The target was a DUF3997 domain-containing protein from Chryseobacterium.

Target sequence: MPTTKKLYLKILFSILLLSAFFSCDKKETVPVTGNRTSNEITFISMSHIGGTLGEYTIVKVTKDSVFAEKGATANKTHKEWASSINIDTWKRLISPINVNDLDDIKSSPSQQPVDGIDETFQIRTPAKSHIYVNSFADTVHYRQLQQFKEQLVLILPKEYQ

Starting minibinder sequence: QSFYGRYTDEELEKIVERASSAGSVVDLLSEALDEAGAPDDEREKRRLYVRAHTFYVMRWDLDLQ

The predicted pose of the binder on its target:
Amino acid sequence: MPTTKKLYLKILFSILLLSAFFSCDKKETVPVTGNRTSNEITFISMSHIGGTLGEYTIVKVTKDSVFAEKGATANKTHKEWASSINIDTWKRLISPINVNDLDDIKSSPSQQPVDGIDETFQIRTPAKSHIYVNSFADTVHYRQLQQFKEQLVLILPKEYQ
Amino acid sequence: QSFYGRYTDEELEKIVERASSAGSVVDLLSEALDEAGAPDDEREKRRLYVRAHTFYVMRWDLDLQ
């Protein structure tokens, strides 16, 4: 149970100081003395969150694991599942996504204020974490994310699709 | 003046930063929103929770390499 006293004071203080902490914690440590690129994808999450019942489906994938959770806040339902994956499965999952496009994929506005469901992607490289909201409107780049979703369906249990 | 009834995304993000436990996400976020003055209206509170949950998911994914 968190202590609430001075919560707003800590929020103000945190803006000034903890931003610096998060900067230090970014593993943007110089990747390189060589000509090696550090922009490979290391993590992808996809979530669908919203609706009048507070529904969520969340999937997280790394080179060796997949995790999913699903539920609804209004009904207090929750379930989760996890599995390992091999490197060939990981390579297949990320193959549709061109790392050179990660700075160019566009988001569109959240639909949660009108009880809509947002689709949110987080794609991490050693350089940065990229966050995309409702990118289905980016007709230039969304096919990459759509193809990732098609590959992901092949490894998820049906109830998490 | 009424921050508790109308949170911006930035305000919600900061509230989520204070919810640091890996325990029950629902309980932690509900508690943080109540401390920040969430509205009494159930539908409006649920929309606020939905938004906070989204930021929580994005924040805690940073713990993965």

All structures and binding outcomes described here were computed, and none was measured.

## Candidate 1: Glu35Leu + Arg46Gly

In the starting design, the first reference, binder Arg46 hydrogen-bonded to the target's Thr52 backbone and lay against Leu53, Gly54 and Ala74, while binder Glu35 only grazed the target. With both changes made, predicted binding was far worse. The binder could not be placed reliably. Glycine probably cost both the arginine contacts and some helix stability, though neither change was tested alone.

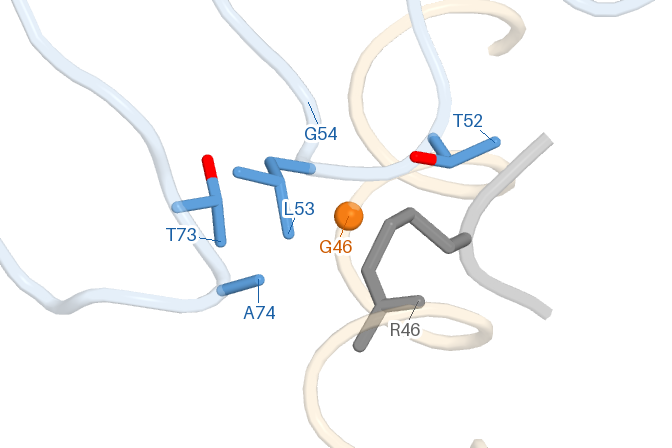
Arg46Gly near target Thr52, Leu53, Gly54 and Ala74, with the old side chain gray, the new residue orange and the target blue. Throughout, dashed lines are the polar contacts of just the one model drawn; only those that persist from model to model count as bonds in the text.

## Candidate 2: Lys14Trp + Arg18Tyr

Both original residues sat in the binder's first helix and just brushed target Ile11. Per the model, binding fell relative to the reference. No dependable complex emerged, and such faint original contacts did not explain the drop.

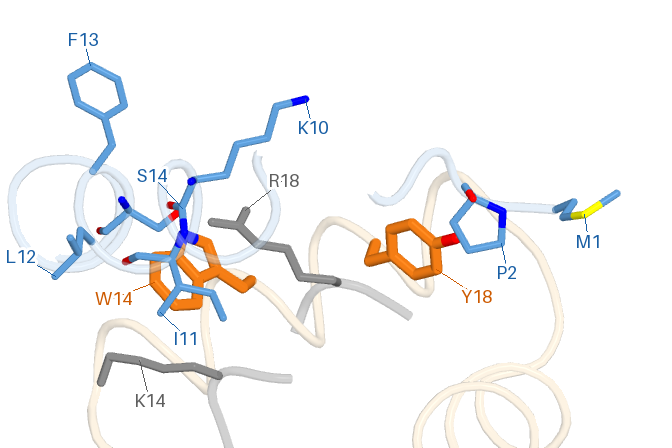
Lys14Trp + Arg18Tyr laid onto the earlier pose, near target Lys10, Ile11 and Leu12.

## Candidate 3: Arg51Leu

Arg51, in the binder's third helix, hydrogen-bonded to target Gln112 and formed a salt bridge with Asp118. Leucine here yielded a far looser predicted binder. Its placement was uncertain, plausibly because a hydrocarbon side chain could replace neither polar interaction.

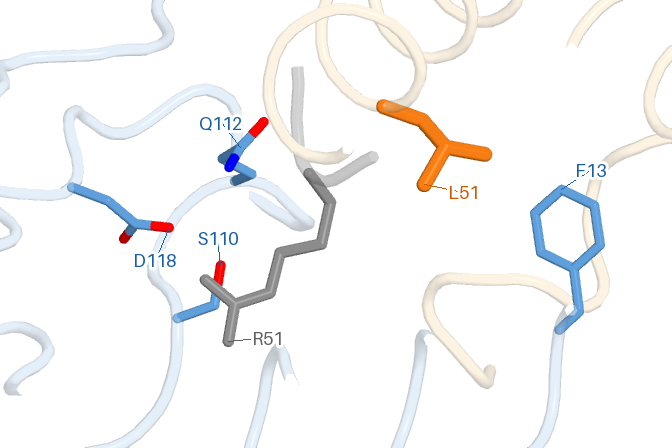
Arg51Leu with target Ser110, Gln112 and Asp118.

## Candidate 4: Asp61Pro

Asp61, in the binder's C-terminal loop, touched target Phe43 and Gln122, paired with Lys60, and hydrogen-bonded to Ser45 and, through its backbone, Arg124. With proline there, the binder was predicted to bind better, and it became the reference.

Pro61 rested against target Phe43, Gln122 and Arg124, and a shifted pose brought binder Tyr4 to target Ser110 and Gln112. A stiffer loop may have offset the lost polar bonds in this background.

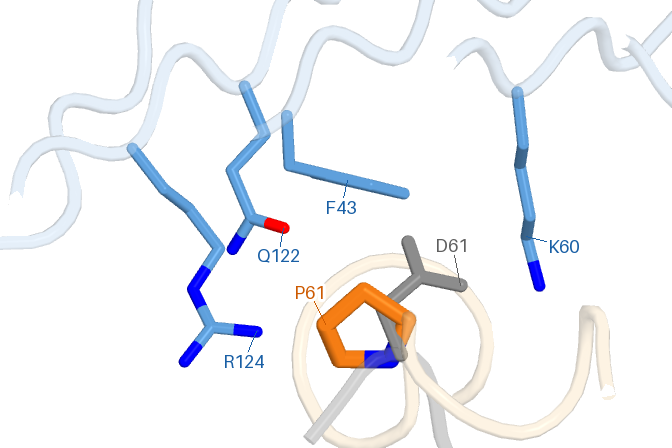
Asp61Pro with target Phe43, Lys60, Gln122 and Arg124, the old binder laid onto the new pose.

## Candidate 5: Trp60Phe

The neighboring loop residue, Trp60, made only glancing contact with target Lys60. Modelled binding rose sharply after the change, which was carried forward.

Phe60 lay against target Arg124, and the binder moved again. Its Tyr4 contacts disappeared, Ala22 met target Tyr56, and the backbones of Ala22 and Gly23 hydrogen-bonded to target Glu69. The smaller ring probably allowed a seating that the bulky indole had hindered.

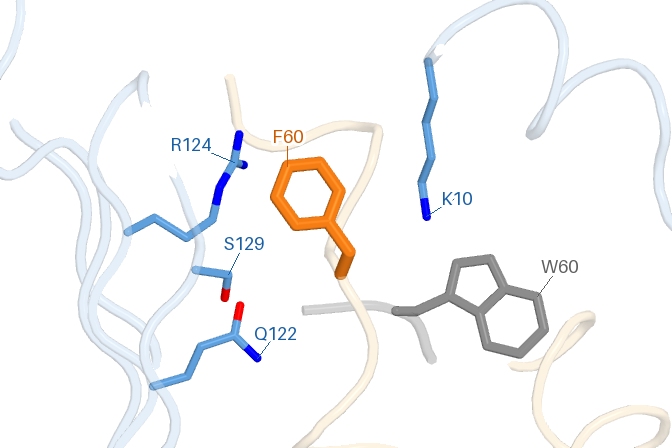
Trp60Phe with target Gln122, Arg124 and Ser129, the old binder laid onto the new pose.

## Candidate 6: Arg46Tyr + Arg47Lys

Binder Arg46 now touched target Ala74, while Arg47 bonded to the target's Pro113 backbone and paired with Asp115. These changes yielded a much looser predicted binder, with no trustworthy pose. Keeping a positive charge at 47 was not enough, suggesting that arginine's shape or hydrogen bonding mattered at one or both positions.

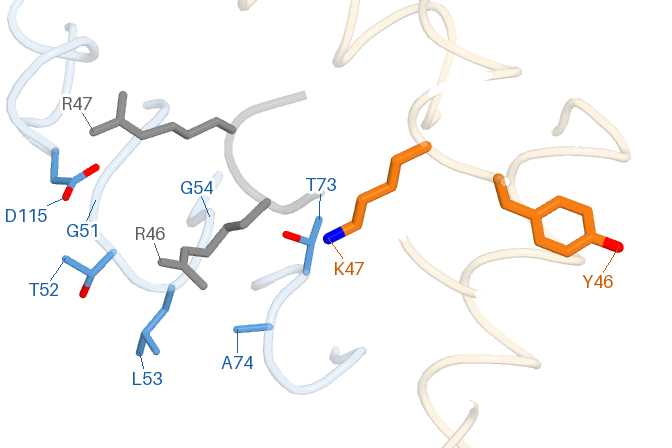
Arg46Tyr + Arg47Lys laid onto the earlier pose, near target Thr52, Ala74 and Asp115.

## Candidate 7: Ser21Lys + Gln65Ile

Binder Ser21 skimmed target Glu69, and the terminal Gln65 skimmed target Thr42 and Arg124. With both replaced, the design was expected to bind far worse.

Lys21 found no lasting partner, while Ile65 settled on target Glu69 and His78 in an altered pose. Binder Ala22 and Gly23 lost their hold on Glu69, a likely cost that could not be assigned to either change alone.

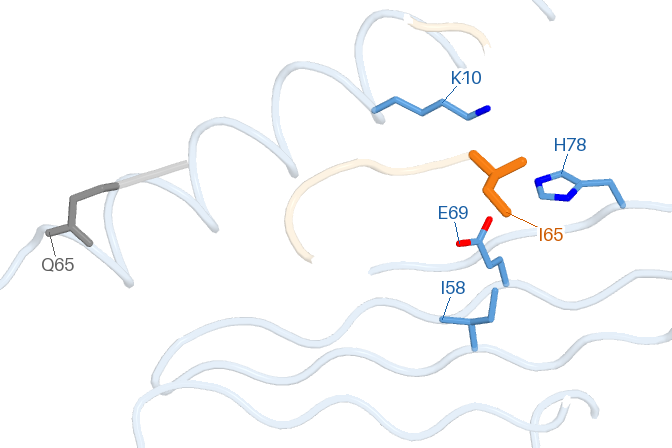
Gln65Ile with target Ile58, Glu69 and His78, the old binder laid onto the new pose.

## Candidate 8: Arg43Asn + Pro61Asp

Arg43, in the binder's third helix, formed a salt bridge with target Asp115, and Pro61 leaned on target Phe43 and Arg124. Per the model, binding improved, making this the reference, with the original aspartate back at 61.

Asn43 had no stable contact, and Asp61 hardly reached Arg124. In the shifted pose, however, binder Arg46 took over Asp115 and bonded to the target's Gly51 backbone, and binder Val57 reached target Thr120. The gain may have come from this rearrangement, though the two changes were not separated.

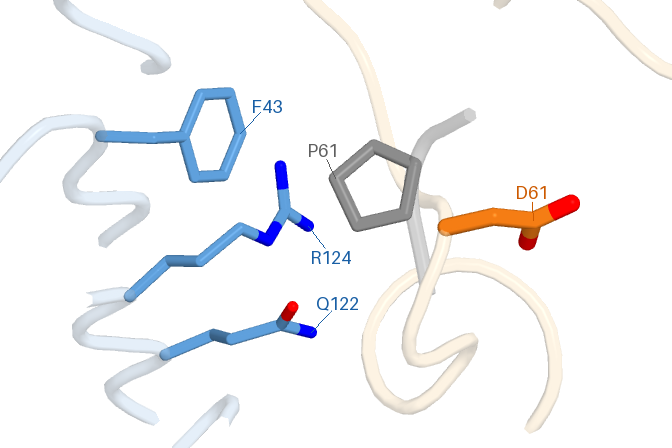
Pro61Asp with target Phe43, Gln122 and Arg124.

## Candidate 9: Leu62Phe

Binder Leu62 nestled against target Phe43 and Lys60, its backbone bonded to Arg124. Phenylalanine yielded a far weaker binder in the prediction.

The ring contacted target Lys60 and Phe67, giving up Phe43 and Arg124, and binder Tyr56 lost target Ile58 and Lys60. The larger, flatter side chain apparently did not fit where leucine had.

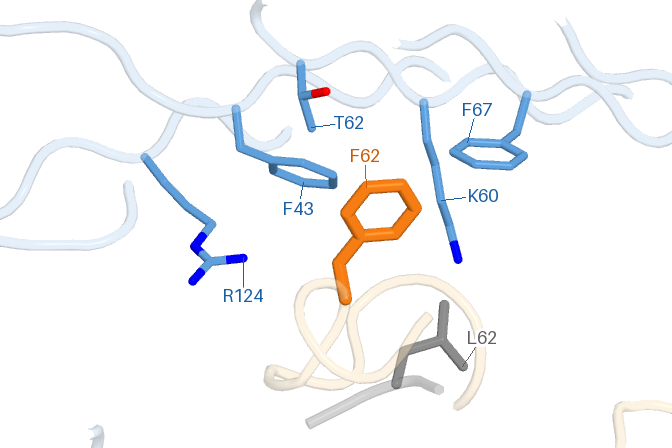
Leu62Phe with target Phe43, Lys60 and Phe67, the old binder laid onto the new pose.

## Candidate 10: Ala22Gly

Ala22, at the start of the binder's second helix, touched target Tyr56 and made a backbone hydrogen bond to Glu69. With its methyl group removed, predicted binding was far worse.

The pose moved, Gly22 held no steady contact, and Gly23 also released target Glu69. Alanine probably supplied both a small packing surface and a backbone firm enough to present those bonds.

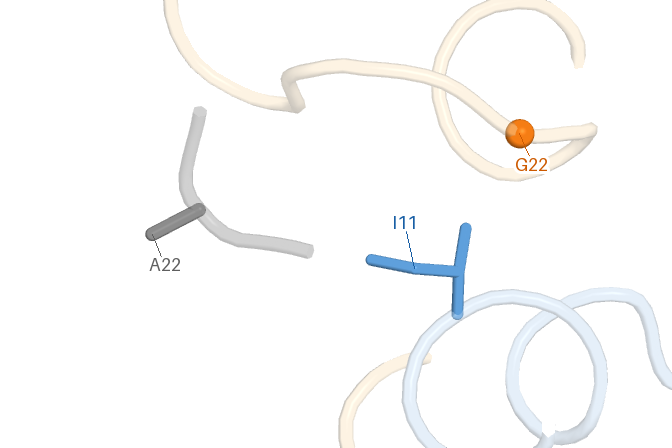
Ala22Gly with target Ile11, the old binder laid onto the new pose.

## Candidate 11: His53Ile

His53, in the binder's third helix, lay against target Ile49 and Tyr56. Computed binding dropped steeply from the reference.

Isoleucine kept the same partners, but the binder shifted and its Ala22 and Gly23 contacts vanished. A branched side chain in place of a flat ring may have changed how the helices sat on the sheet.

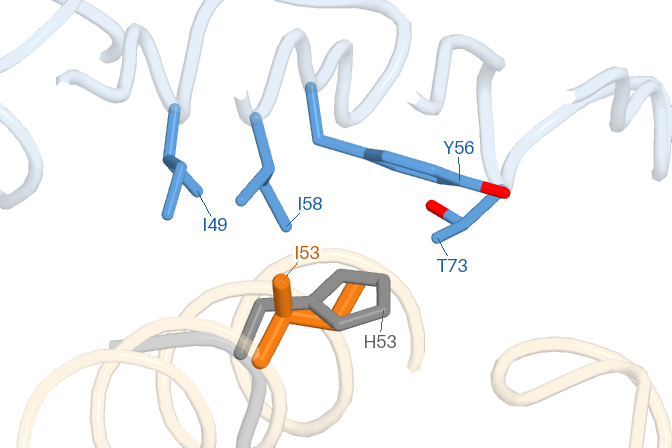
His53Ile with target Ile49, Tyr56, Ile58 and Thr73.

## Candidate 12: Arg59Ala + Leu64Pro

The binder's Arg59 backbone bonded to target Gln122. Leu64 made a backbone bond to target Lys60 and packed against Lys60, Ser65 and Phe67. Together the changes yielded a far looser predicted binder, without a reliable docked arrangement. Proline restricts the backbone and lacks an amide hydrogen, so it may have disrupted the tail, but Arg59Ala could also have contributed.

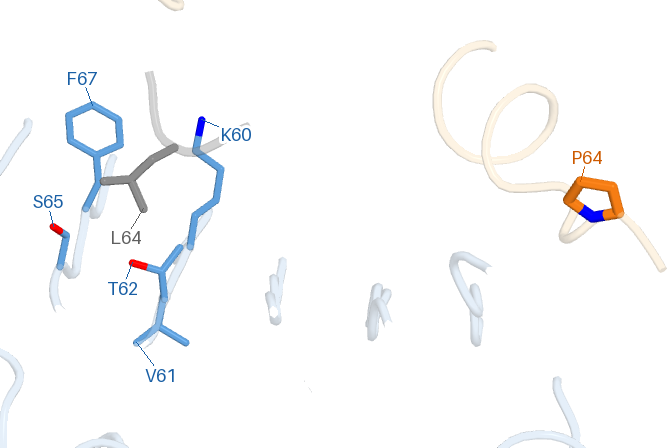
Leu64Pro laid onto the earlier pose, near target Lys60, Ser65 and Phe67.

## Candidate 13: Met58Ser

Met58, ending the binder's third helix, covered target Thr120 and Ile131. With serine there, the design was predicted to bind far worse.

Ser58 only brushed target Gln122, and binder Phe60 moved onto target Phe43, Ser45 and Lys60 as the pose changed. Serine was probably too short and polar for the patch methionine had filled.

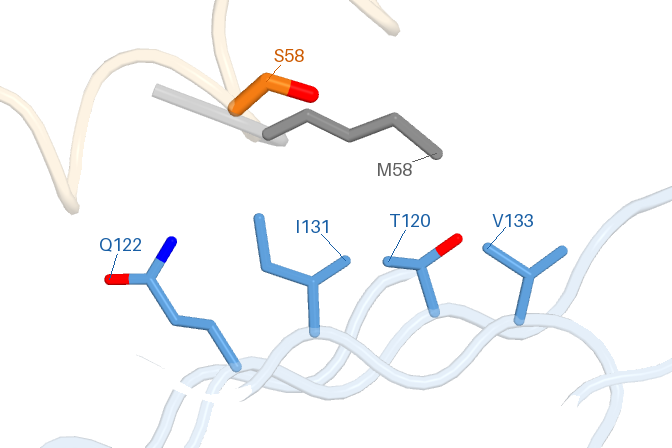
Met58Ser with target Thr120, Gln122, Ile131 and Val133.

## Candidate 14: Arg59Val + Phe60Leu

Beside binder Arg59 and its backbone bond to target Gln122, Phe60 now packed against target Ser129 and Ile131, with backbone bonds to Arg124 and Ser129. Per the model, the changes sent binding far below the reference.

The binder shifted, and neither new residue kept a persistent contact. Hydrophobic character alone seemed insufficient to hold this loop, although the individual effects were unresolved.

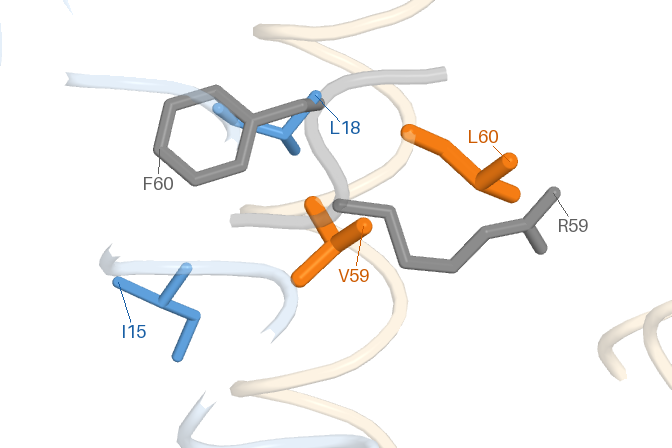
Arg59Val + Phe60Leu with target Ile15 and Leu18, the old binder laid onto the new pose.

## Candidate 15: Arg47Asn

Binder Arg47 had no consistent target partner in the current reference. Asparagine there yielded a much weaker predicted binder that could not be positioned with confidence. The contacts did not explain this. Lost long-range attraction to target Asp115 and asparagine's poorer helix propensity were both possibilities.

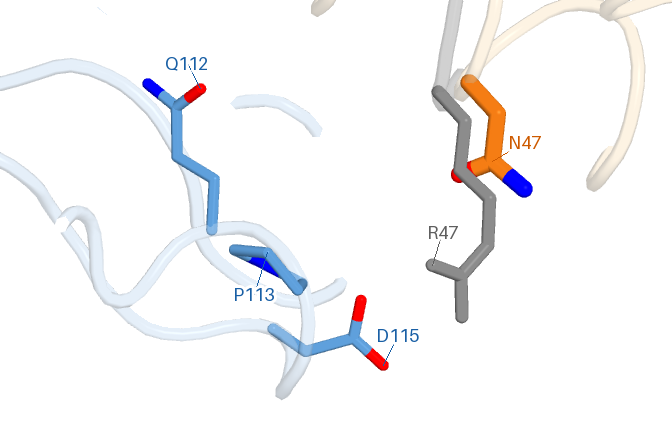
Arg47Asn laid onto the earlier pose, near target Gln112, Pro113 and Asp115.

## Candidate 16: Val57Ala + Phe60Asp

Binder Val57 sat among target Ile49, Ile58 and Thr120, its backbone bonded to Gln122, while Phe60 engaged target Arg124, Ser129 and Ile131. With both changed, expected binding was far worse.

In the new pose, Ala57 kept only Ile58 and gained a backbone bond to target Ser45, while Asp60 scarcely met Arg124. Lost nonpolar packing at either or both sites was the likely cause.

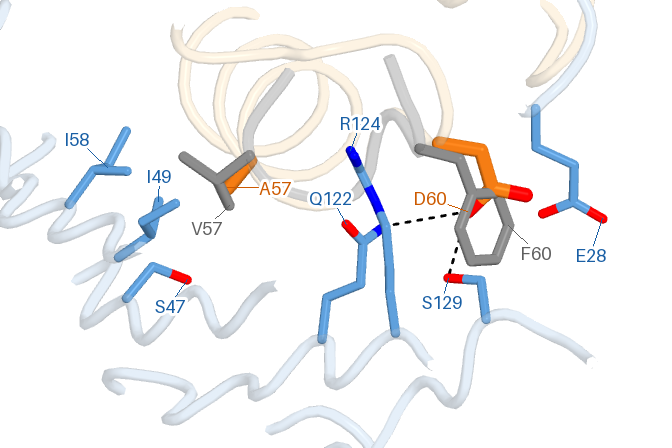
Val57Ala + Phe60Asp with target Ile49, Ile58 and Arg124, the old binder laid onto the new pose.

## Candidate 17: Gln65Phe

The binder's Gln65 rested on target Phe67. Modelled binding fell heavily after the change.

Phe65 spread across target Ser65, Val66 and Phe67, but binder Gly23 lost target Glu69, and Val57 lost target Thr120 and Gln122. Extra packing at the tip apparently came at the expense of more valuable contacts elsewhere.

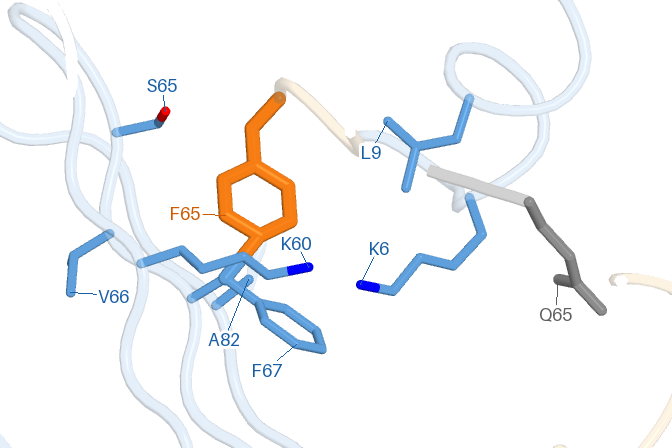
Gln65Phe with target Ser65, Val66 and Phe67, the old binder laid onto the new pose.

## Candidate 18: Phe60Asp

Binder Phe60, packed against target Ser129 and Ile131 and backbone-bonded to Arg124 and Ser129, was here changed alone. Aspartate yielded a far looser predicted binder.

Asp60 still hydrogen-bonded to Arg124 and Ser129, but the packing was gone. The pose shifted, reconnecting binder Arg51 with target Gln112 and Asp118 while detaching binder Ala22 and Gly23. Polar bonds seemingly could not substitute for the ring.

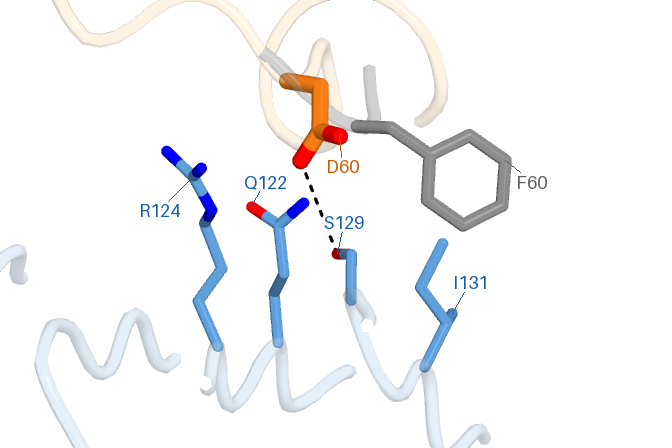
Phe60Asp with target Gln122, Arg124, Ser129 and Ile131.

## What the predictions favored

The best design was candidate 8, which differed from the start by Arg43Asn + Trp60Phe and was predicted to bind far better.

Final sequence: QSFYGRYTDEELEKIVERASSAGSVVDLLSEALDEAGAPDDENEKRRLYVRAHTFYVMRFDLDLQ

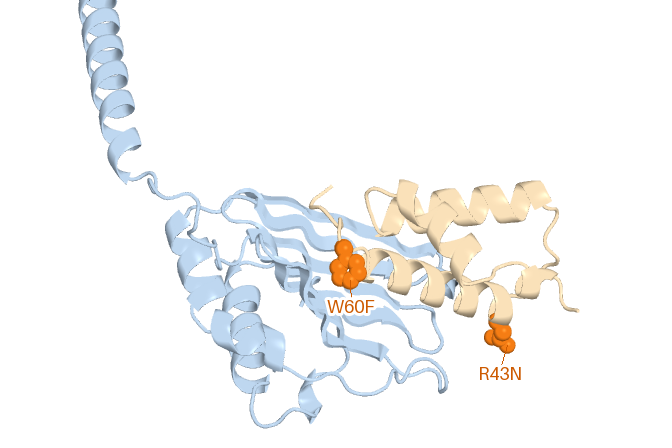
The whole final complex, with the target pale blue, the binder pale orange and the side chains changed from the start as orange spheres.

The predictions favored a helix laid across the target's sheet, with binder His53, Val57 and Met58 covering target Ile49, Tyr56, Ile58, Thr120 and Ile131. Histidine was preferred over isoleucine at 53, and a long nonpolar side chain over serine at 58. Earlier in that helix, Arg46 linked target Asp115 with the Gly51 and Thr52 backbone. Arginine was also favored at binder positions 47 and 51, although neither held a steady final contact and 51 was tested only in the starting design.

In the binder's tail, the model preferred phenylalanine at 60 over tryptophan or aspartate, leucine at 62, and a backbone able to hydrogen-bond to target Lys60, Gln122, Arg124 and Ser129. Binder Ala22 and Gly23 formed a further anchor on target Glu69, one that many poorly ranked candidates partly or wholly lost.

The predictions argued against trimming side chains at binder positions 22 and 58, placing phenylalanine at 62 or 65, and, less certainly because they came in pairs, glycine at 46 or proline at 64. Overall they favored side chains that let the third helix, the tail and the Glu69 anchor all seat at once.